Q: The target is the thiol:disulfide interchange protein DsbD N-terminal domain-containing protein from Fluviicola.

Target sequence: MRKLLFLCSFLLLGSSLFAQDRVKWDFSYNPTTKEIQLKASISEGWHLYSQYINNTIGPVPTTFTFTENPNVKFEGEVKEPKAIHEYDENFEAALDFFKSEVIFSRKVAKAKSGEVIKGYVTFMVCNEVMCLPPVDIDFTITIP

Starting minibinder: DEEIDRLRRIFVEAATPEQRERLERVGPEAVRERVERMAFYLRRPLPSLSEEELREIFAPSVPTFLARQ

A: Every structure and binding outcome here is computed, and none is measured.

Q: The binder's M38, in helix 3, rests against target P133. Does M38D improve predicted binding?

A: Yes, and this mutant becomes the working design. The aspartate still meets P133. Binder R34 gains a hydrogen bond to the backbone of target P134, while binder R68 loses one to target T122. One helical turn from R34, the new negative charge may help position that arginine.

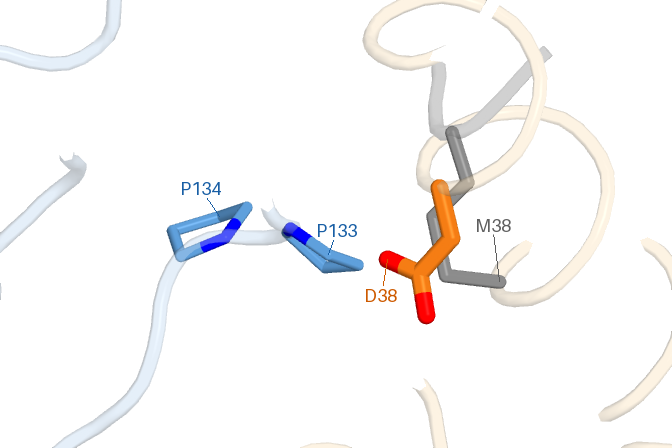
M38D beside target P133 and P134, with the old side chain in gray, the new one in orange and target residues in blue. In every panel, a dashed line is a polar contact in that particular model; the description keeps to bonds found in a majority of the models.

Q: Binder L42, also in helix 3, only grazes target M130 and C131. With L42F, would you expect a stronger or weaker binder?

A: Much weaker, as predicted. The mutant has no reliable placement on the target, so its contacts can't be read. A rigid aromatic ring may be too bulky for the space leucine occupies.

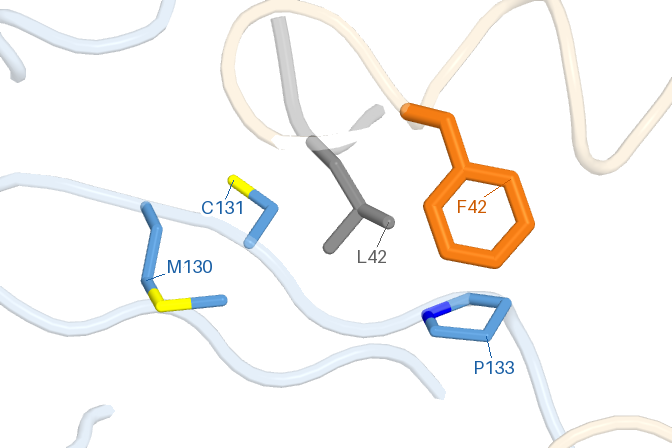
L42F with target M130, C131 and P133.

Q: In the working design, R43 of helix 3 just brushes target N90. For predicted binding, is R43I an upgrade or a downgrade?

A: A downgrade, and the binding arrangement becomes uncertain. So light a contact hardly explains the loss, though isoleucine lacks arginine's reach and its hydrogen-bonding groups, which may matter beside an asparagine.

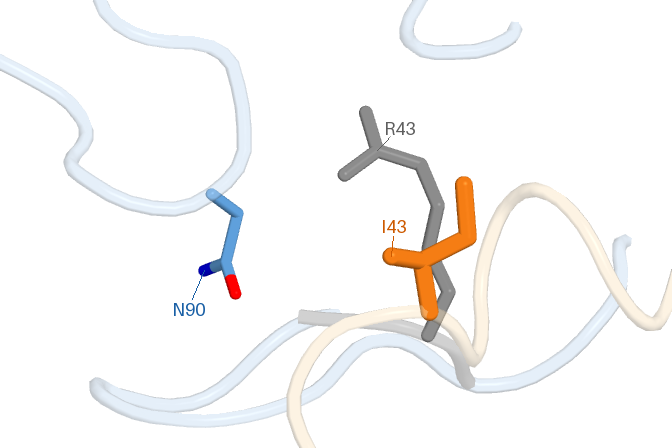
R43I next to target N90.

Q: Binder T64, in helix 4, lies against target V135 and D136 and hydrogen-bonds to the D136 backbone. What's the verdict on T64R?

A: Unfavourable, with far weaker predicted binding. No convincing complex emerges. Threonine offers a methyl group and a hydroxyl close to the helix, and a long arginine probably can't reproduce that close fit, even with an acidic residue nearby.

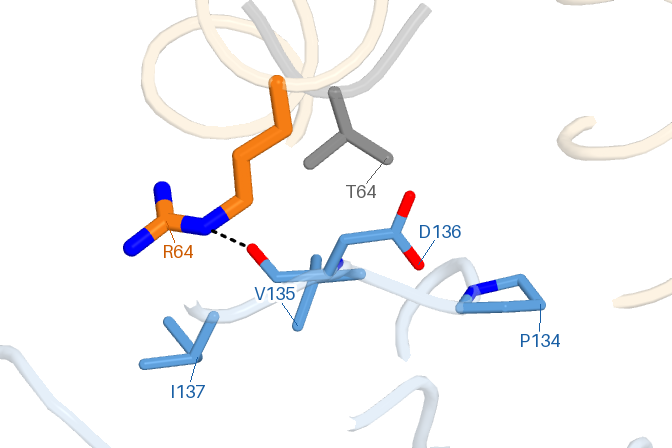
T64R with target P134, V135, D136 and I137.

Q: Binder Y41, in helix 3, nestles against target V60, M124 and P134. Does Y41E compromise recognition of the target?

A: Yes, predicted recognition is severely compromised, and the binder has no dependable position. The likely cause is that a broad ring covering nonpolar side chains gives way to a charged group that is costly to bury.

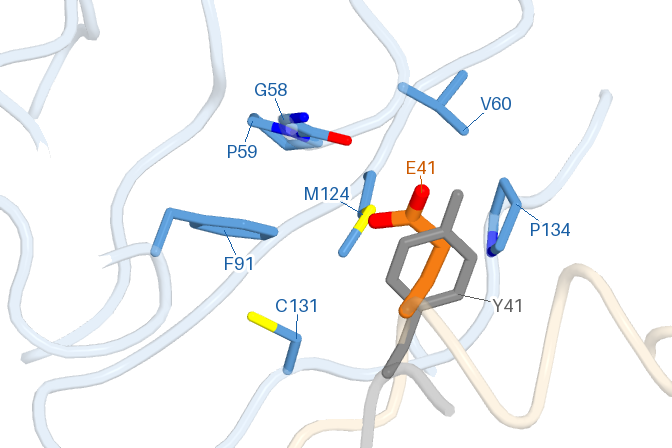
Y41E among target G58, P59, V60, F91, M124, C131 and P134.

Q: Binder R37, in helix 3, makes only glancing contact with target P134. Does R37E improve predicted binding?

A: Yes, so R37E joins M38D in the working design. The glutamate has no lasting contact with the target, but binder R44 gains a hydrogen bond to the backbone of target E128. The benefit looks indirect, perhaps from easing charge repulsion along an arginine-rich helix.

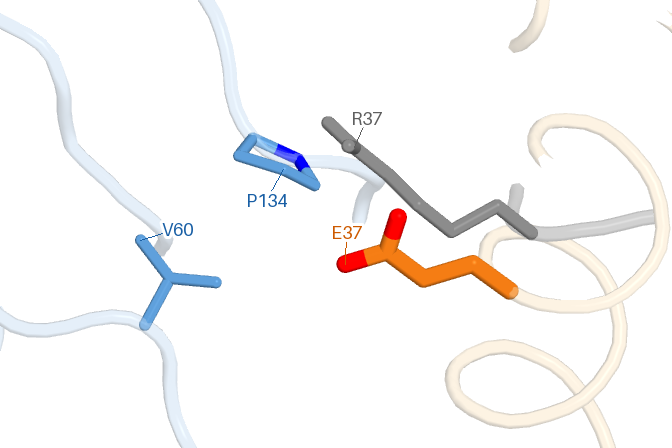
R37E near target V60 and P134.

Q: The working design's D38 sits against target P133. Would D38P be expected to give a stronger or weaker binder?

A: A far weaker one in the prediction, with no trustworthy bound arrangement. Methionine and aspartate are both accommodated here, but proline lacks the backbone amide hydrogen that a helix uses and probably distorts helix 3.

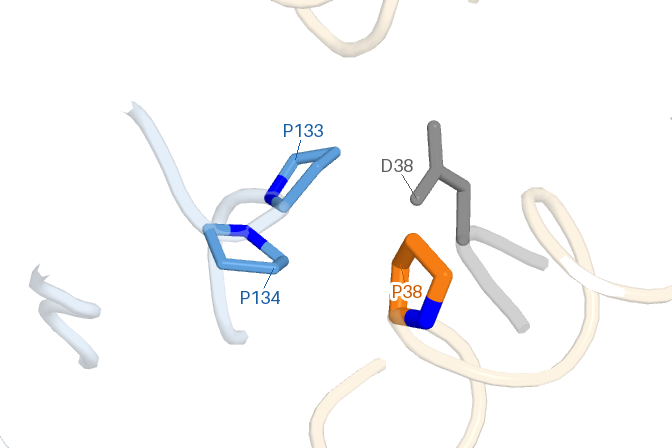
D38P laid onto the earlier design's pose, with target P133 and P134.

Q: Binder L49 lies in a loop and makes no consistent contact with the target. Is L49I a predicted upgrade or downgrade?

A: A downgrade. The isoleucine skims target M130, and binder R44 gains a hydrogen bond to the backbone of target E89. However, the bonds from binder R43 and R44 to the backbones of target N90 and E128 disappear. Branching nearer the main chain may shift the loop and those neighbouring arginines.

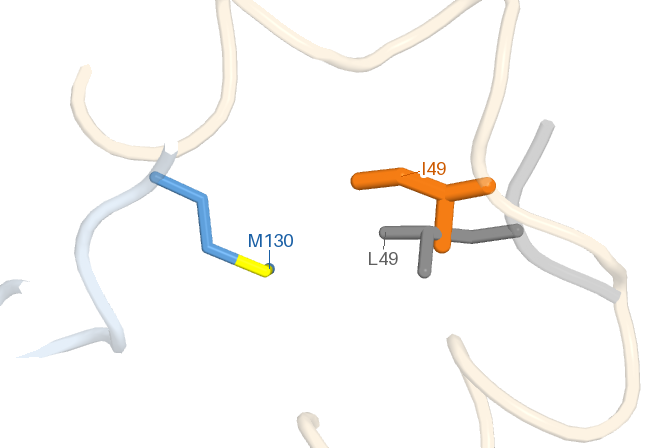
L49I beside target M130.

Q: Binder T64 contacts target V135 and D136, with a hydrogen bond to the latter's backbone. What's the verdict on T64N?

A: Unfavourable: computed binding falls sharply, and the mutant can't be placed with confidence. Asparagine is fairly small and can form hydrogen bonds, so polarity alone seems insufficient. Taken with T64R, this suggests that threonine's shape and the position of its hydroxyl matter.

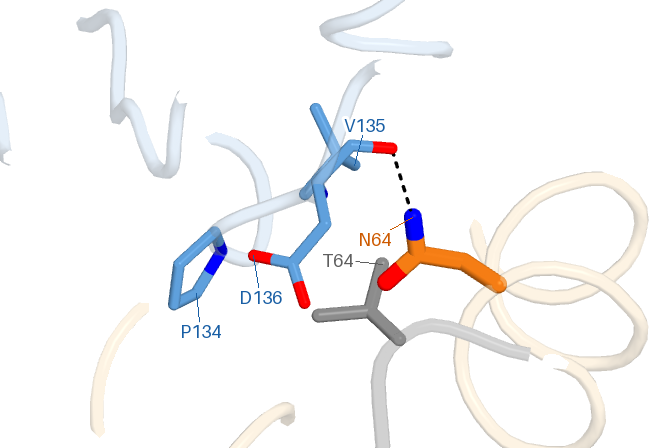
T64N with target P134, V135 and D136.

Q: Binder R68, in helix 4, forms a salt bridge with target D136. Does R68E compromise recognition?

A: Yes, modelled recognition suffers badly, and no well-defined complex results. Reversing the charge presumably turns attraction to D136 into repulsion.

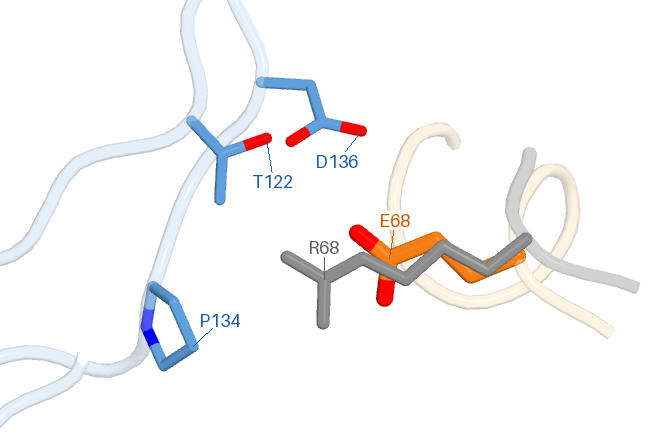
R68E laid onto the earlier design's pose, with target T122, P134 and D136.

Q: Binder R44, in helix 3, hydrogen-bonds to target N90 and to the backbone of target E128. Does R44L improve binding?

A: No, it makes predicted binding worse. Leucine merely brushes target V129, and its side chain can make neither bond. Binder R68 regains its hydrogen bond to target T122, but apparently that doesn't make up the difference.

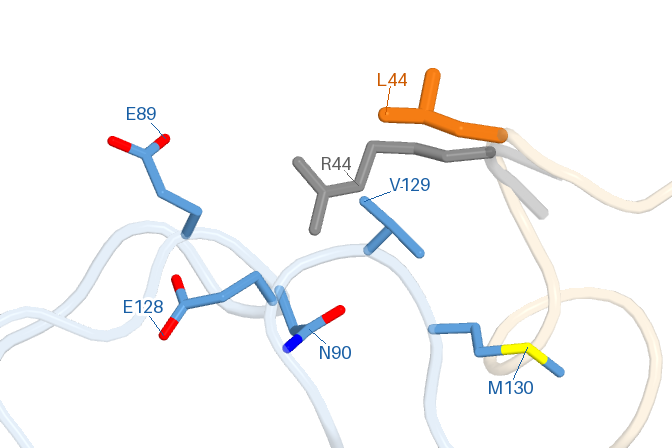
R44L among target E89, N90, E128, V129 and M130.

Q: R68Q puts a neutral, polar side chain where the binder's arginine pairs with target D136. Would you call the predicted result stronger or weaker?

A: Much weaker. The glutamine keeps no steady hold on the target, although binder P60 now meets target F18. Since this edit brings no negative charge, losing the salt bridge seems costly in itself.

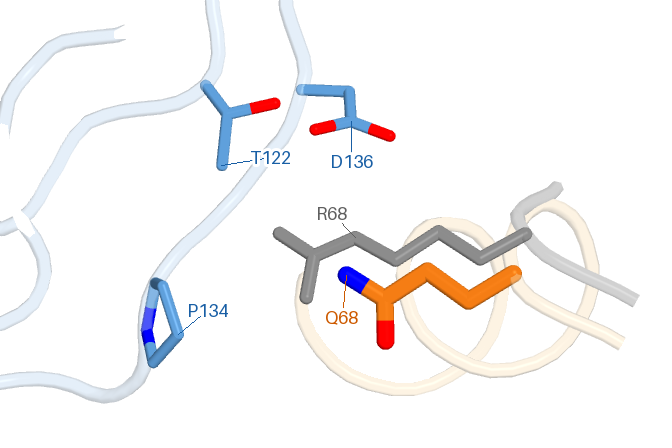
R68Q with target T122, P134 and D136.

Q: Binder F40, in helix 3, leans on the target's I57. For predicted binding, is F40M an upgrade or a downgrade?

A: A downgrade. Methionine makes no persistent target contact, and binder R44 loses its bond to the backbone of target E128. A flexible chain may cover this nonpolar spot less well than a flat, rigid ring.

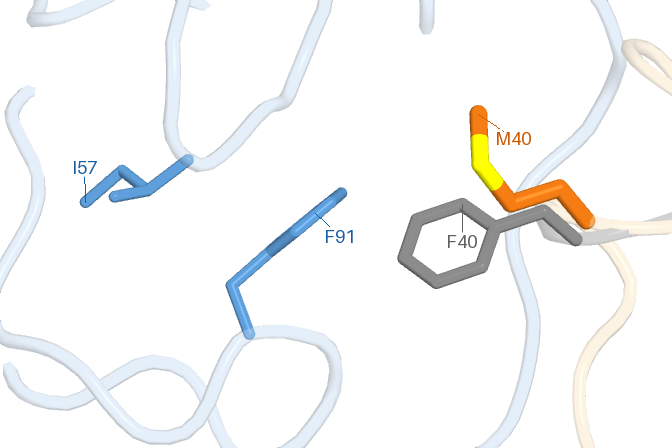
F40M near target I57 and F91.

Q: R44K keeps the positive charge where the binder's arginine bonds to target N90 and the E128 backbone. What's the verdict?

A: Unfavourable, with weaker binding predicted. Like leucine, lysine only grazes target V129 and makes neither bond. The position probably depends on arginine's guanidinium group, which can donate hydrogen bonds in several directions across a wider span.

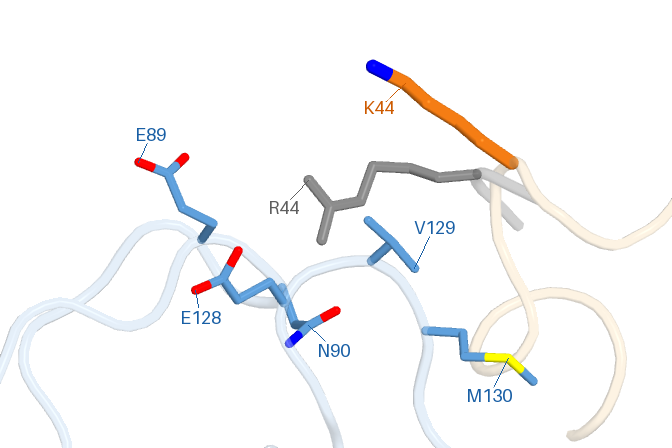
R44K among target E89, N90, E128, V129 and M130.

Q: R68V replaces the binder's salt-bridge partner for target D136 with a short, nonpolar residue. Does that compromise recognition?

A: Yes, predicted recognition is far poorer, and where the binder sits is unclear. Valine, like glutamate and glutamine, offers D136 no positive charge, which plausibly accounts for all three results.

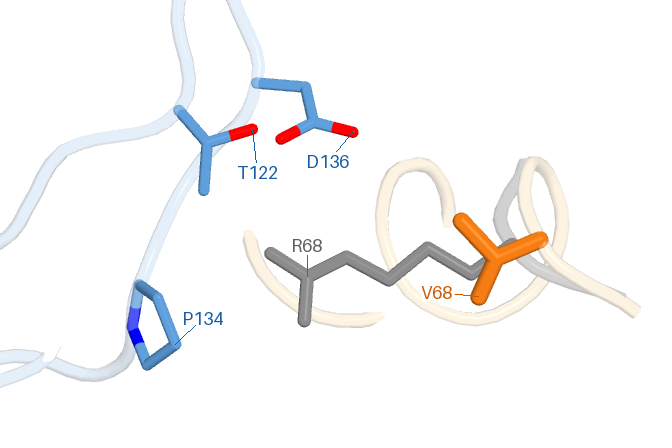
R68V laid onto the earlier design's pose, with target T122, P134 and D136.

Q: Binder P45, in helix 3, rests on target M130. Does P45G improve predicted binding?

A: Yes, by a large margin, and the edit enters the working design. Glycine itself only skims target V129 and M130. Elsewhere, binder L42 now presses against target L132, binder L49 settles onto M130, and binder R68 recovers its hydrogen bond to target T122. Removing proline's rigid ring may let the end of the helix and the following loop fit the target more closely.

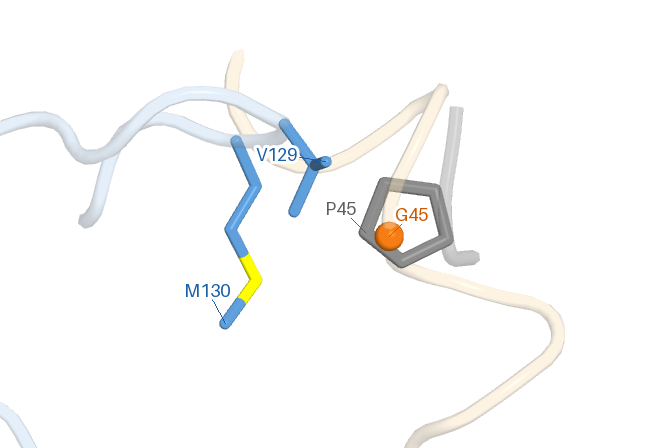
P45G beside target V129 and M130.

Q: Which design comes out best overall?

A: The one carrying M38D, R37E and P45G. It is predicted to bind far better than the start, and its interface is modelled with confidence.

Its sequence is: DEEIDRLRRIFVEAATPEQRERLERVGPEAVRERVEEDAFYLRRGLPSLSEEELREIFAPSVPTFLARQ

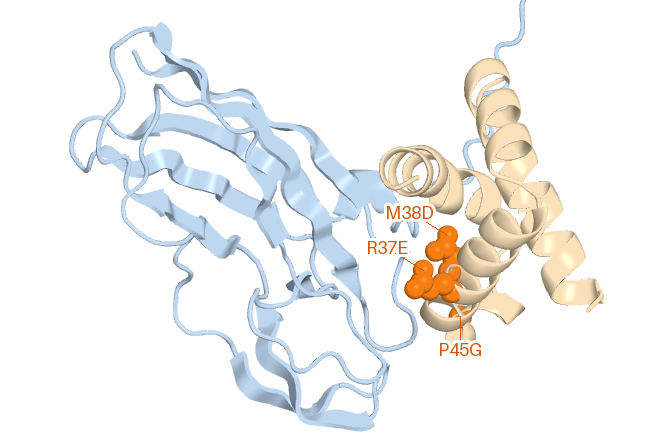
The whole final complex, with the target in pale blue, the binder in pale orange and the side chains that differ from the start as orange spheres.

Q: What does this target want from a binder?

A: The predictions favour nonpolar cover for the target's stretch from M130 to V135, with polar anchors on either side. At the centre, binder Y41 lies against target F91, M124, C131 and P134, and its backbone hydrogen-bonds to that of C131. Binder L42 and I57 cover target L132 and P133, while binder L49 meets M130. Leucine is preferred to the alternatives tried at 42 and 49, as is an aromatic ring at 40 and 41. Binder E56, P60 and S61 touch target F18, V135 and P133 respectively, though they, like binder I57, are untested.

On one side, the predictions favour a compact threonine at binder position 64 for the target's D136 backbone, and arginine at 68 for the D136 charge and T122. On the other, they favour arginines at 43 and 44, reaching target N90 and the E128 backbone. Acidic residues at 37 and 38 and glycine at 45 seem to help indirectly, by letting other binder residues engage.

The predictions argue most strongly against proline at 38, a negative charge replacing the ring at 41, a bulky ring at 42, longer side chains at 64 and loss of the positive charge at 68. Even conservative edits such as R44K and L49I lower predicted binding, so shape and hydrogen-bond geometry appear to matter alongside chemical class.